Mutations in a minibinder designed against RuvB

The target was the Holliday junction ATP-dependent DNA helicase RuvB from Eubacteriales.

Target sequence: MEIDRLGLDSIDRLILRSMIKNYNGGPVGLETIAAAIGEEAVTIEDVYEPYLMQVGFLSRTPRGRTVTPAGYAHLGIKMPGQQQFDM

Starting binder sequence: SYEEFVRRSRELFLRLLSRLPALAEYSDVLKEIFEKALEKAEEEITPEVDREIKRELKRKGFKEGSVPYYLAYFLIKNSIKRVGRELKEERERQ

In silico complex, binder last:
Amino acid sequence: MEIDRLGLDSIDRLILRSMIKNYNGGPVGLETIAAAIGEEAVTIEDVYEPYLMQVGFLSRTPRGRTVTPAGYAHLGIKMPGQQQFDM
Amino acid sequence: SYEEFVRRSRELFLRLLSRLPALAEYSDVLKEIFEKALEKAEEEITPEVDREIKRELKRKGFKEGSVPYYLAYFLIKNSIKRVGRELKEERERQ
Repeated sequence: MEIDRLGLDSIDRLILRSMIKNYNGGPVGLETIAAAIGEEAVTIEDVYEPYLMQVGFLSRTPRGRTVTPAGYAHLGIKMPGQQQFDM
Repeated sequence: SYEEFVRRSRELFLRLLSRLPALAEYSDVLKEIFEKALEKAEEEITPEVDREIKRELKRKGFKEGSVPYYLAYFLIKNSIKRVGRELKEERERQ
């Protein structure tokens, strides 16, 4: 059975990309993420967030949700502060 | 009441499922597993009910550890768990 890859990247990637683009990878609250991507908070909190935490791309902190280094790597995006200045 | 728990759990399950296009083609199977789990839940997810959800997903062809497996597992588990918690909280505030 080959149902582990089809179509599942779009919503997951949307969440992670929005957090990186708009909130520097977090910390950011659930309701803010929901508003940014146009999804119900309960769908994120009950299904997508537990999944993203299970696979190690998202973490909860006392101040909100953050994208992990693994989440950045999964998307191929440099974490803040990894750029080098031309010298 | 038990009837309210069942009704609200079904409503939440169907609402969440409608937001998960990756699971749309499995809706009949997922409804079957959900109903079996709901029947055994007493407003909470016991370890026995949790194990049954996982067992039934595997029996129906979901590969353990896959993305569809986790999405289906959290959909079923948390639609029941949230409603059970909400109803207990509502009774304690009366």

All structures and effects described here were computed, and none was measured experimentally.

The first trial made F74E in helix 4 of the binder, where F74 packed against target P50 and Y51. The mutation appeared strongly unfavorable to predicted binding, and the starting design remained the current lead. No reliable binding mode was found, probably because a charged carboxylate was a poor substitute for an aromatic ring against these largely nonpolar side chains.

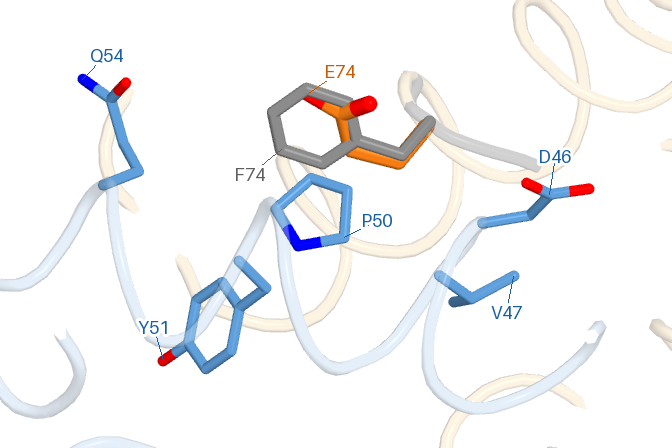
F74E near target P50 and Y51, with the old side chain in gray, the new one in orange and target residues in blue. These views use one predicted model apiece and draw its polar contacts as dashes; the text follows the consensus of the predictions, so the two can differ.

Y70L altered a residue one turn earlier, which rested on target Y51 and Q54. Relative to the current lead, it strengthened the predicted interaction, and it was carried forward. L70 kept the same partners, so the contacts did not explain the gain; a smaller, wholly nonpolar side chain may simply have fitted better.

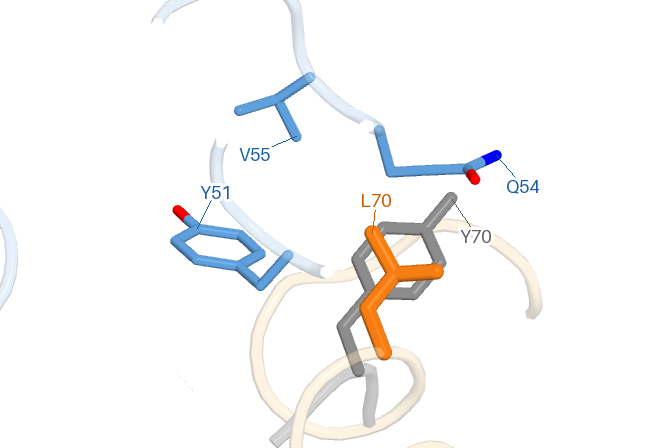
Y70L with target Y51, Q54 and V55.

L71F and F74I were tested together. Binder L71 lay against target V47, Y48 and Y51, and F74 against P50 and Y51. The pair was flagged for a possible large loss of predicted affinity and was dropped. Both positions retained their partners, and I74 also reached target V47. Side-chain shape may therefore have mattered beyond hydrophobicity, although neither mutation could be singled out.

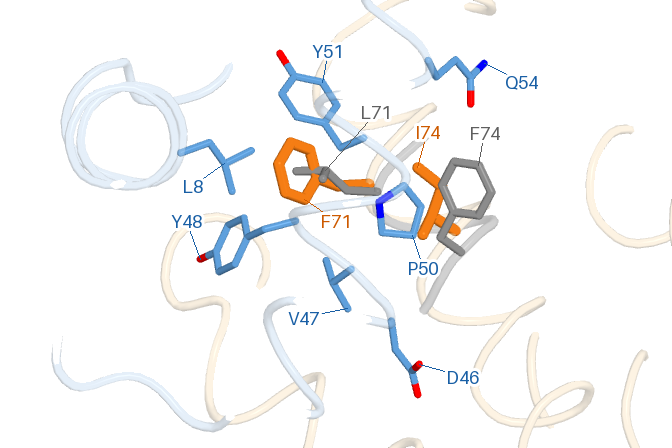
L71F and F74I with target residues including V47, Y48, P50 and Y51.

F74Y added a hydroxyl to the ring that contacted target P50 and Y51. The variant's modelled grip was about as tight as before, and the current lead was retained. Y74 preserved the packing and hydrogen-bonded to target Q54. The ring probably did the useful work, with the new bond merely repaying the cost of removing water from the hydroxyl.

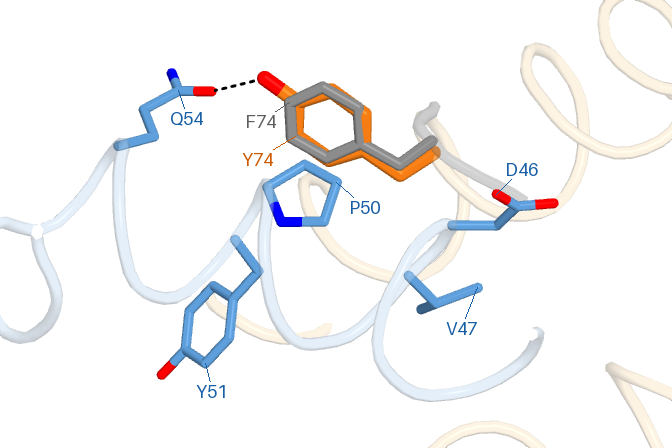
F74Y with target residues including P50, Y51 and Q54.

R82D reversed the charge of a helix 4 residue that packed on target V42 and formed salt bridges with E45 and D46. In the current lead, it seemed highly unfavorable to predicted binding and was discarded. The variant could not be placed confidently on the target, plausibly because aspartate both removed the salt bridges and faced an acidic patch.

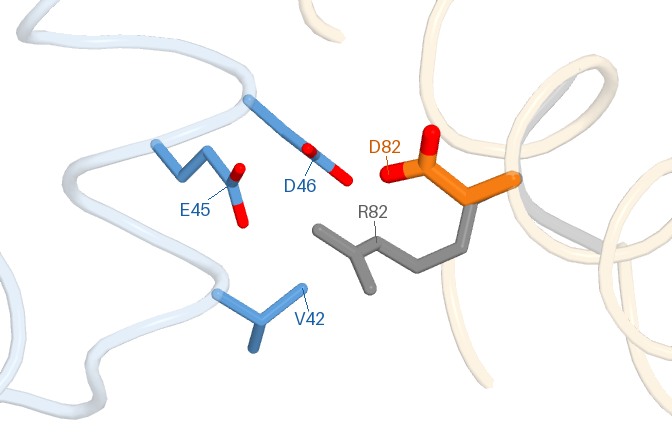
R82D laid onto the earlier design's pose, with target V42, E45 and D46.

L16Y enlarged a helix 1 residue that touched target V42 and T43. The predicted interaction was neither stronger nor weaker than that of the current lead, which stayed. Y16 additionally reached target D46 and V47, hydrogen-bonding to D46, and contacts appeared elsewhere, including binder A22 with target L6. A longer set of contacts thus did not imply a better interface.

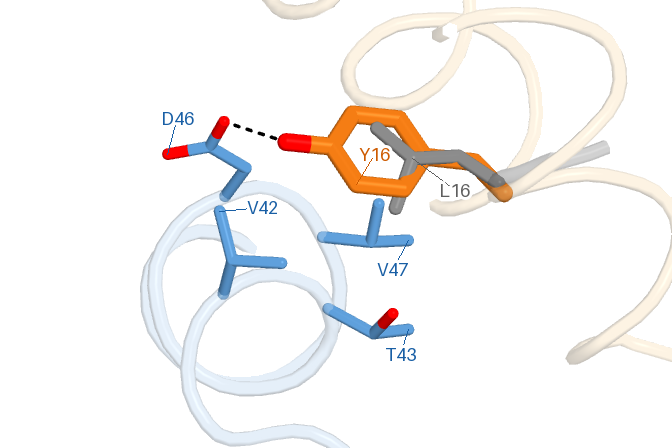
L16Y with target V42, T43, D46 and V47.

F74V was combined with N78R. Binder F74 covered target P50 and Y51, while N78 packed on target D46 and hydrogen-bonded to its backbone. A large affinity loss was predicted, and neither mutation was kept. The model gave no dependable complex. Valine may have left the nonpolar patch uncovered, or arginine may have disrupted the backbone hydrogen bond despite its complementary charge.

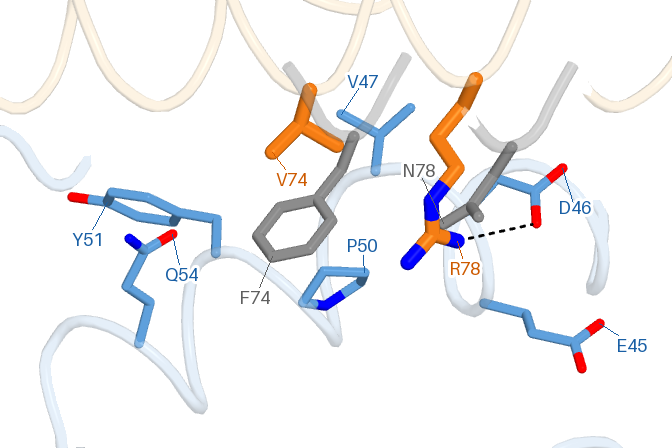
F74V and N78R with target residues including D46, P50 and Y51.

R19K and L75Y came next. Binder R19, in helix 1, formed a salt bridge with target E39, and L75, in helix 4, only grazed target V47. The variant's computed hold was far looser, so it was set aside. Its position on the target was uncertain. Lysine may have lacked the reach of arginine, or tyrosine may have crowded the interface.

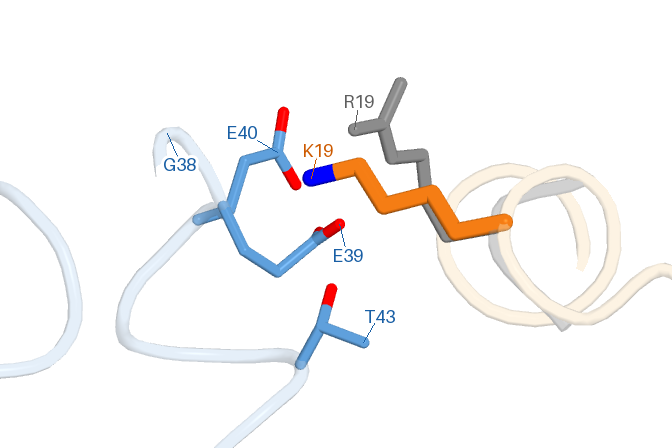
R19K laid onto the earlier design's pose, with target G38, E39, E40 and T43.

R19D placed an acid where arginine had paired with target E39. The mutation appeared unfavorable to predicted binding and was not adopted. D19 packed on and hydrogen-bonded to target T43 but sat close to the like charges of E39 and E40. Repulsion and the lost salt bridge probably outweighed the new contacts.

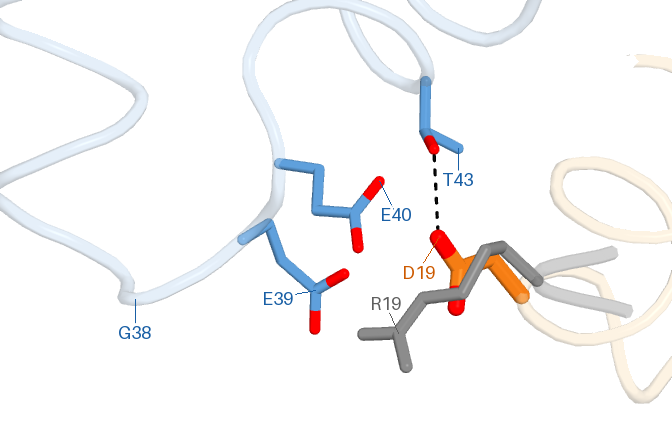
R19D with target G38, E39, E40 and T43.

R15K and R82K exchanged arginines for lysines. Binder R15, in helix 1, paired with target E40, while R82 bridged target E45 and D46 and lay on V42. Together they made the predicted interaction much weaker, and the current lead stood. K15 lost its salt bridge and merely brushed V42; K82 kept its bridges but lost the V42 packing. New contacts with target I3 and L6 did not compensate. Conserving charge was apparently insufficient, though the mutations were not separated.

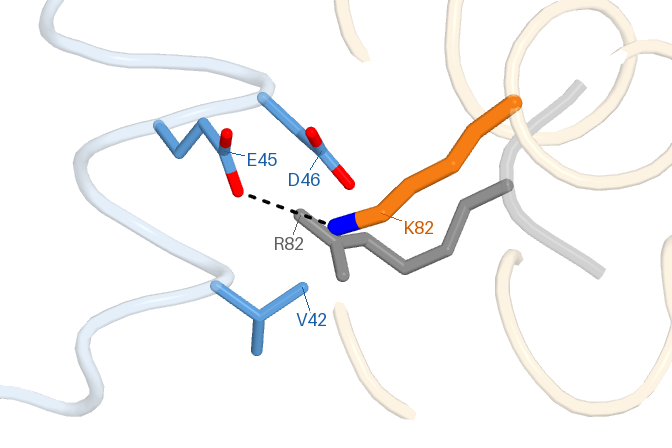
R82K with target V42, E45 and D46.

R19W put a bulky aromatic residue in place of the salt-bridge partner of target E39. It was flagged for a large predicted drop in affinity and was rejected. No credible bound arrangement emerged. Since even aspartate had been less damaging, the bulk of tryptophan probably added to the cost of losing the positive charge.

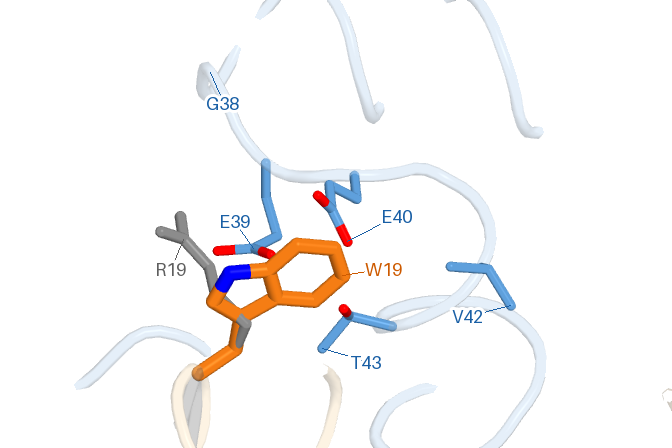
R19W laid onto the earlier design's pose, with target residues including E39, E40 and T43.

L16V was paired with P47E. Binder L16 contacted target V42 and T43, whereas binder P47, in helix 3, had no lasting target contact. The modelled grip was tighter than before, and this variant became the current lead. V16 touched only T43 and E47 stayed off the interface, but binder R19 now packed on target E39, and L75 on target V47. Valine may have let its neighbors settle closer, or replacing proline may have steadied helix 3; the credit could not be assigned.

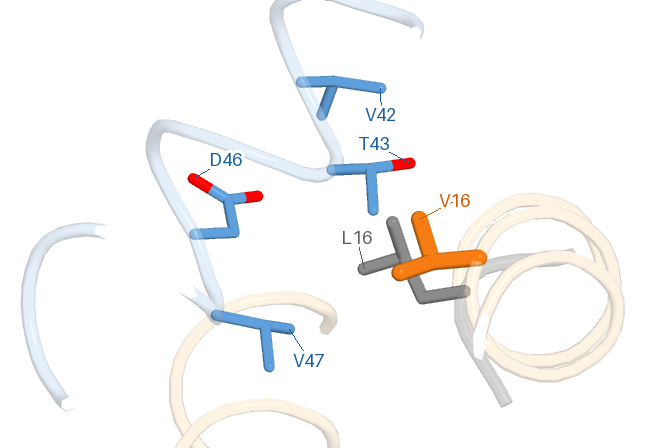
L16V with target V42, T43, D46 and V47.

R15E and V67P were introduced together. Binder R15 paired with target E40, and V67, in helix 4, packed on target L8 and Y51. The combination seemed inconsequential for predicted binding and was not kept. E15 made no persistent contact, and P67 retained only Y51. Binder R19 shifted its packing from target E39 to E40 and formed a salt bridge there, perhaps covering for R15.

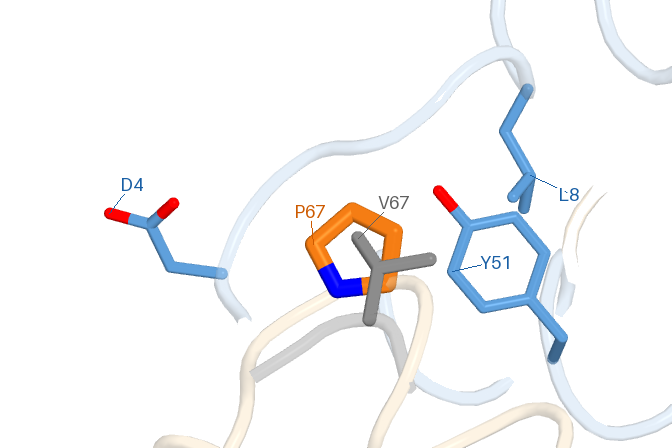
V67P with target D4, L8 and Y51.

F74W was tested with R82K. Binder F74 now touched target P50, Y51 and Q54, and R82 still engaged V42, E45 and D46. Relative to the current lead, the predicted interaction was far weaker, and both mutations were dropped. The complex could not be modelled with confidence. Tryptophan may have been too large, but R82K had also featured in an earlier large loss and was equally suspect.

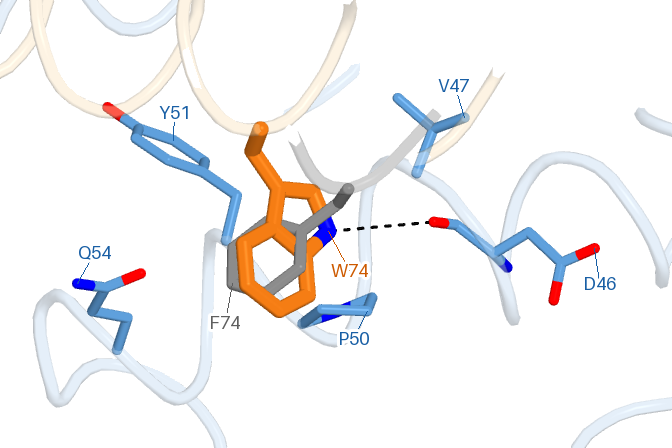
F74W with target residues including P50, Y51 and Q54.

L75H changed a leucine that rested on target V47. It was predicted to be roughly neutral for affinity, leaving the current lead in place. H75 kept that contact, although binder R19 no longer packed on target E39. This light contact apparently tolerated a more polar side chain of moderate size.

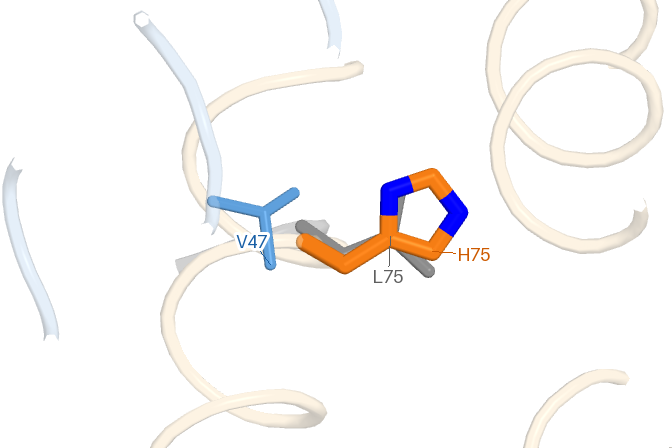
L75H with target V47.

E25V altered a binder loop residue with no stable target contact. The variant's computed grip was no tighter or looser, and it was not retained. V25 likewise found no partner, which probably explained why removing the charge mattered so little.

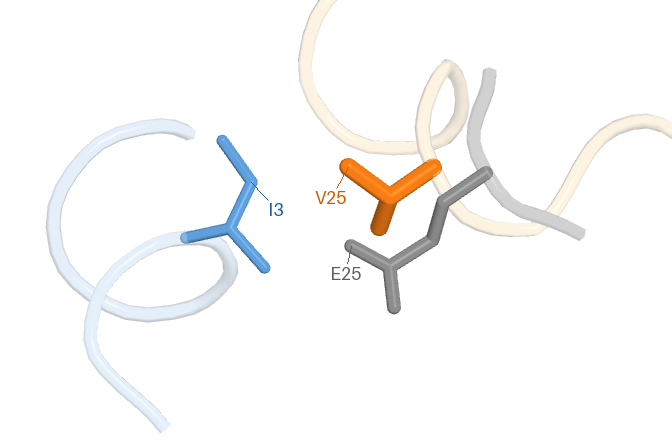
E25V with target I3.

V67K introduced a positive charge where valine lay against target L8 and Y51. The mutation appeared favorable to predicted binding and was incorporated into the current lead. K67 gave up L8, kept Y51 and formed a salt bridge with target D12. Lysine probably suited the site because its hydrocarbon stem could rest on the ring while its amine reached the acid.

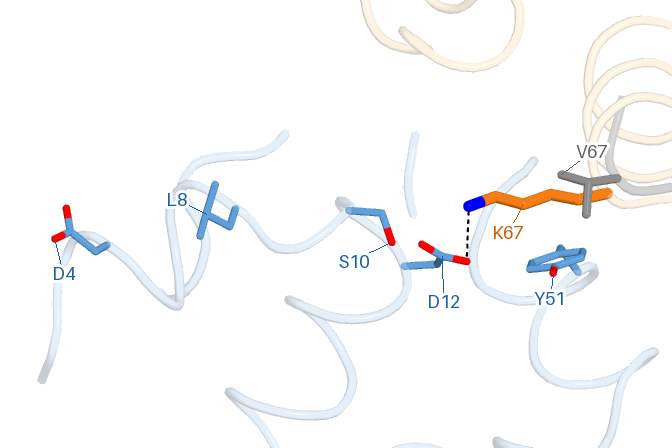
V67K with target residues including L8, D12 and Y51.

P21F was combined with L75H. Binder P21, in a loop, packed on target I11, and L75 on target V47. The pair weakened the predicted interaction greatly and was discarded. H75 still touched V47, but F21 had no steady partner and the binder shifted, separating its V16, L20 and K67 from target T43, Y48 and D12, respectively. Because L75H alone had been neutral in the previous lead, P21F was the likelier cause, perhaps through loss of the loop shape imposed by proline.

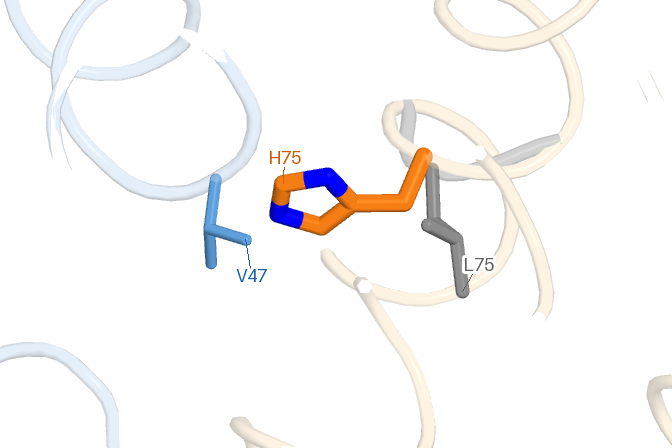
L75H with target V47, with the old binder laid onto the new pose.

R15T and L75H replaced the binder residues that contacted target E40 and V47, respectively. Little change in affinity was predicted, and the current lead was unchanged. T15 lacked a regular partner, while H75 stayed on V47. This suggested that the R15 salt bridge was dispensable and strengthened the case against P21F in the preceding trial.

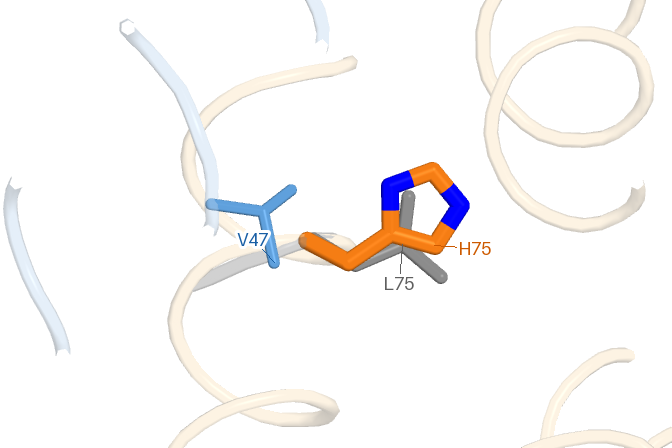
L75H with target V47.

The best design overall carried L16V, P47E, V67K and Y70L. It was predicted to bind far better than the starting design, with a confidently modelled interface.

Final binder sequence: SYEEFVRRSRELFLRVLSRLPALAEYSDVLKEIFEKALEKAEEEITEEVDREIKRELKRKGFKEGSKPYLLAYFLIKNSIKRVGRELKEERERQ

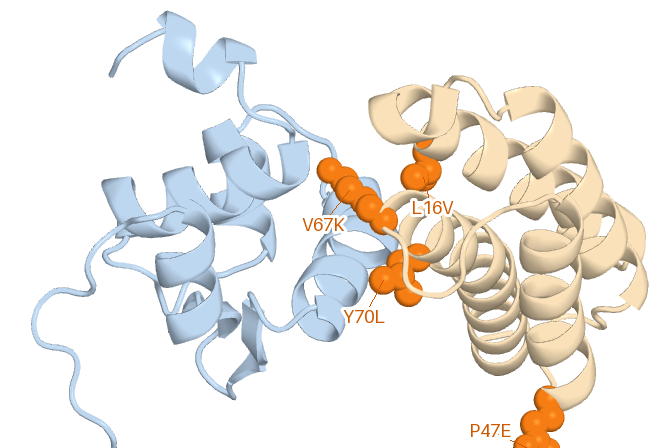
The final complex, with the target in pale blue, the binder in pale orange and side chains that differ from the start as orange spheres.

The predictions favored a binder that covered the target's V47, Y48, P50 and Y51 with well-fitted nonpolar side chains and met the surrounding acids with positive charges. On the binder, this meant phenylalanine or tyrosine at position 74 and leucine rather than tyrosine at 70, alongside the retained L20 and L71. Arginine was favored at 82, facing target E45 and D46, and at 19, facing E39, as was lysine at 67, facing D12. Binder P21 and N78 seemed worth preserving and V16 with E47 worth adopting, although these were changed only in pairs. Positions 15, 25 and 75 tolerated some substitutions. The predictions argued against acids at 19, 74 or 82 and against tryptophan at 19. They also gave reason for caution with lysine at 19 or 82 and with smaller or larger hydrophobic residues at 74, which appeared only in paired mutations with large predicted losses.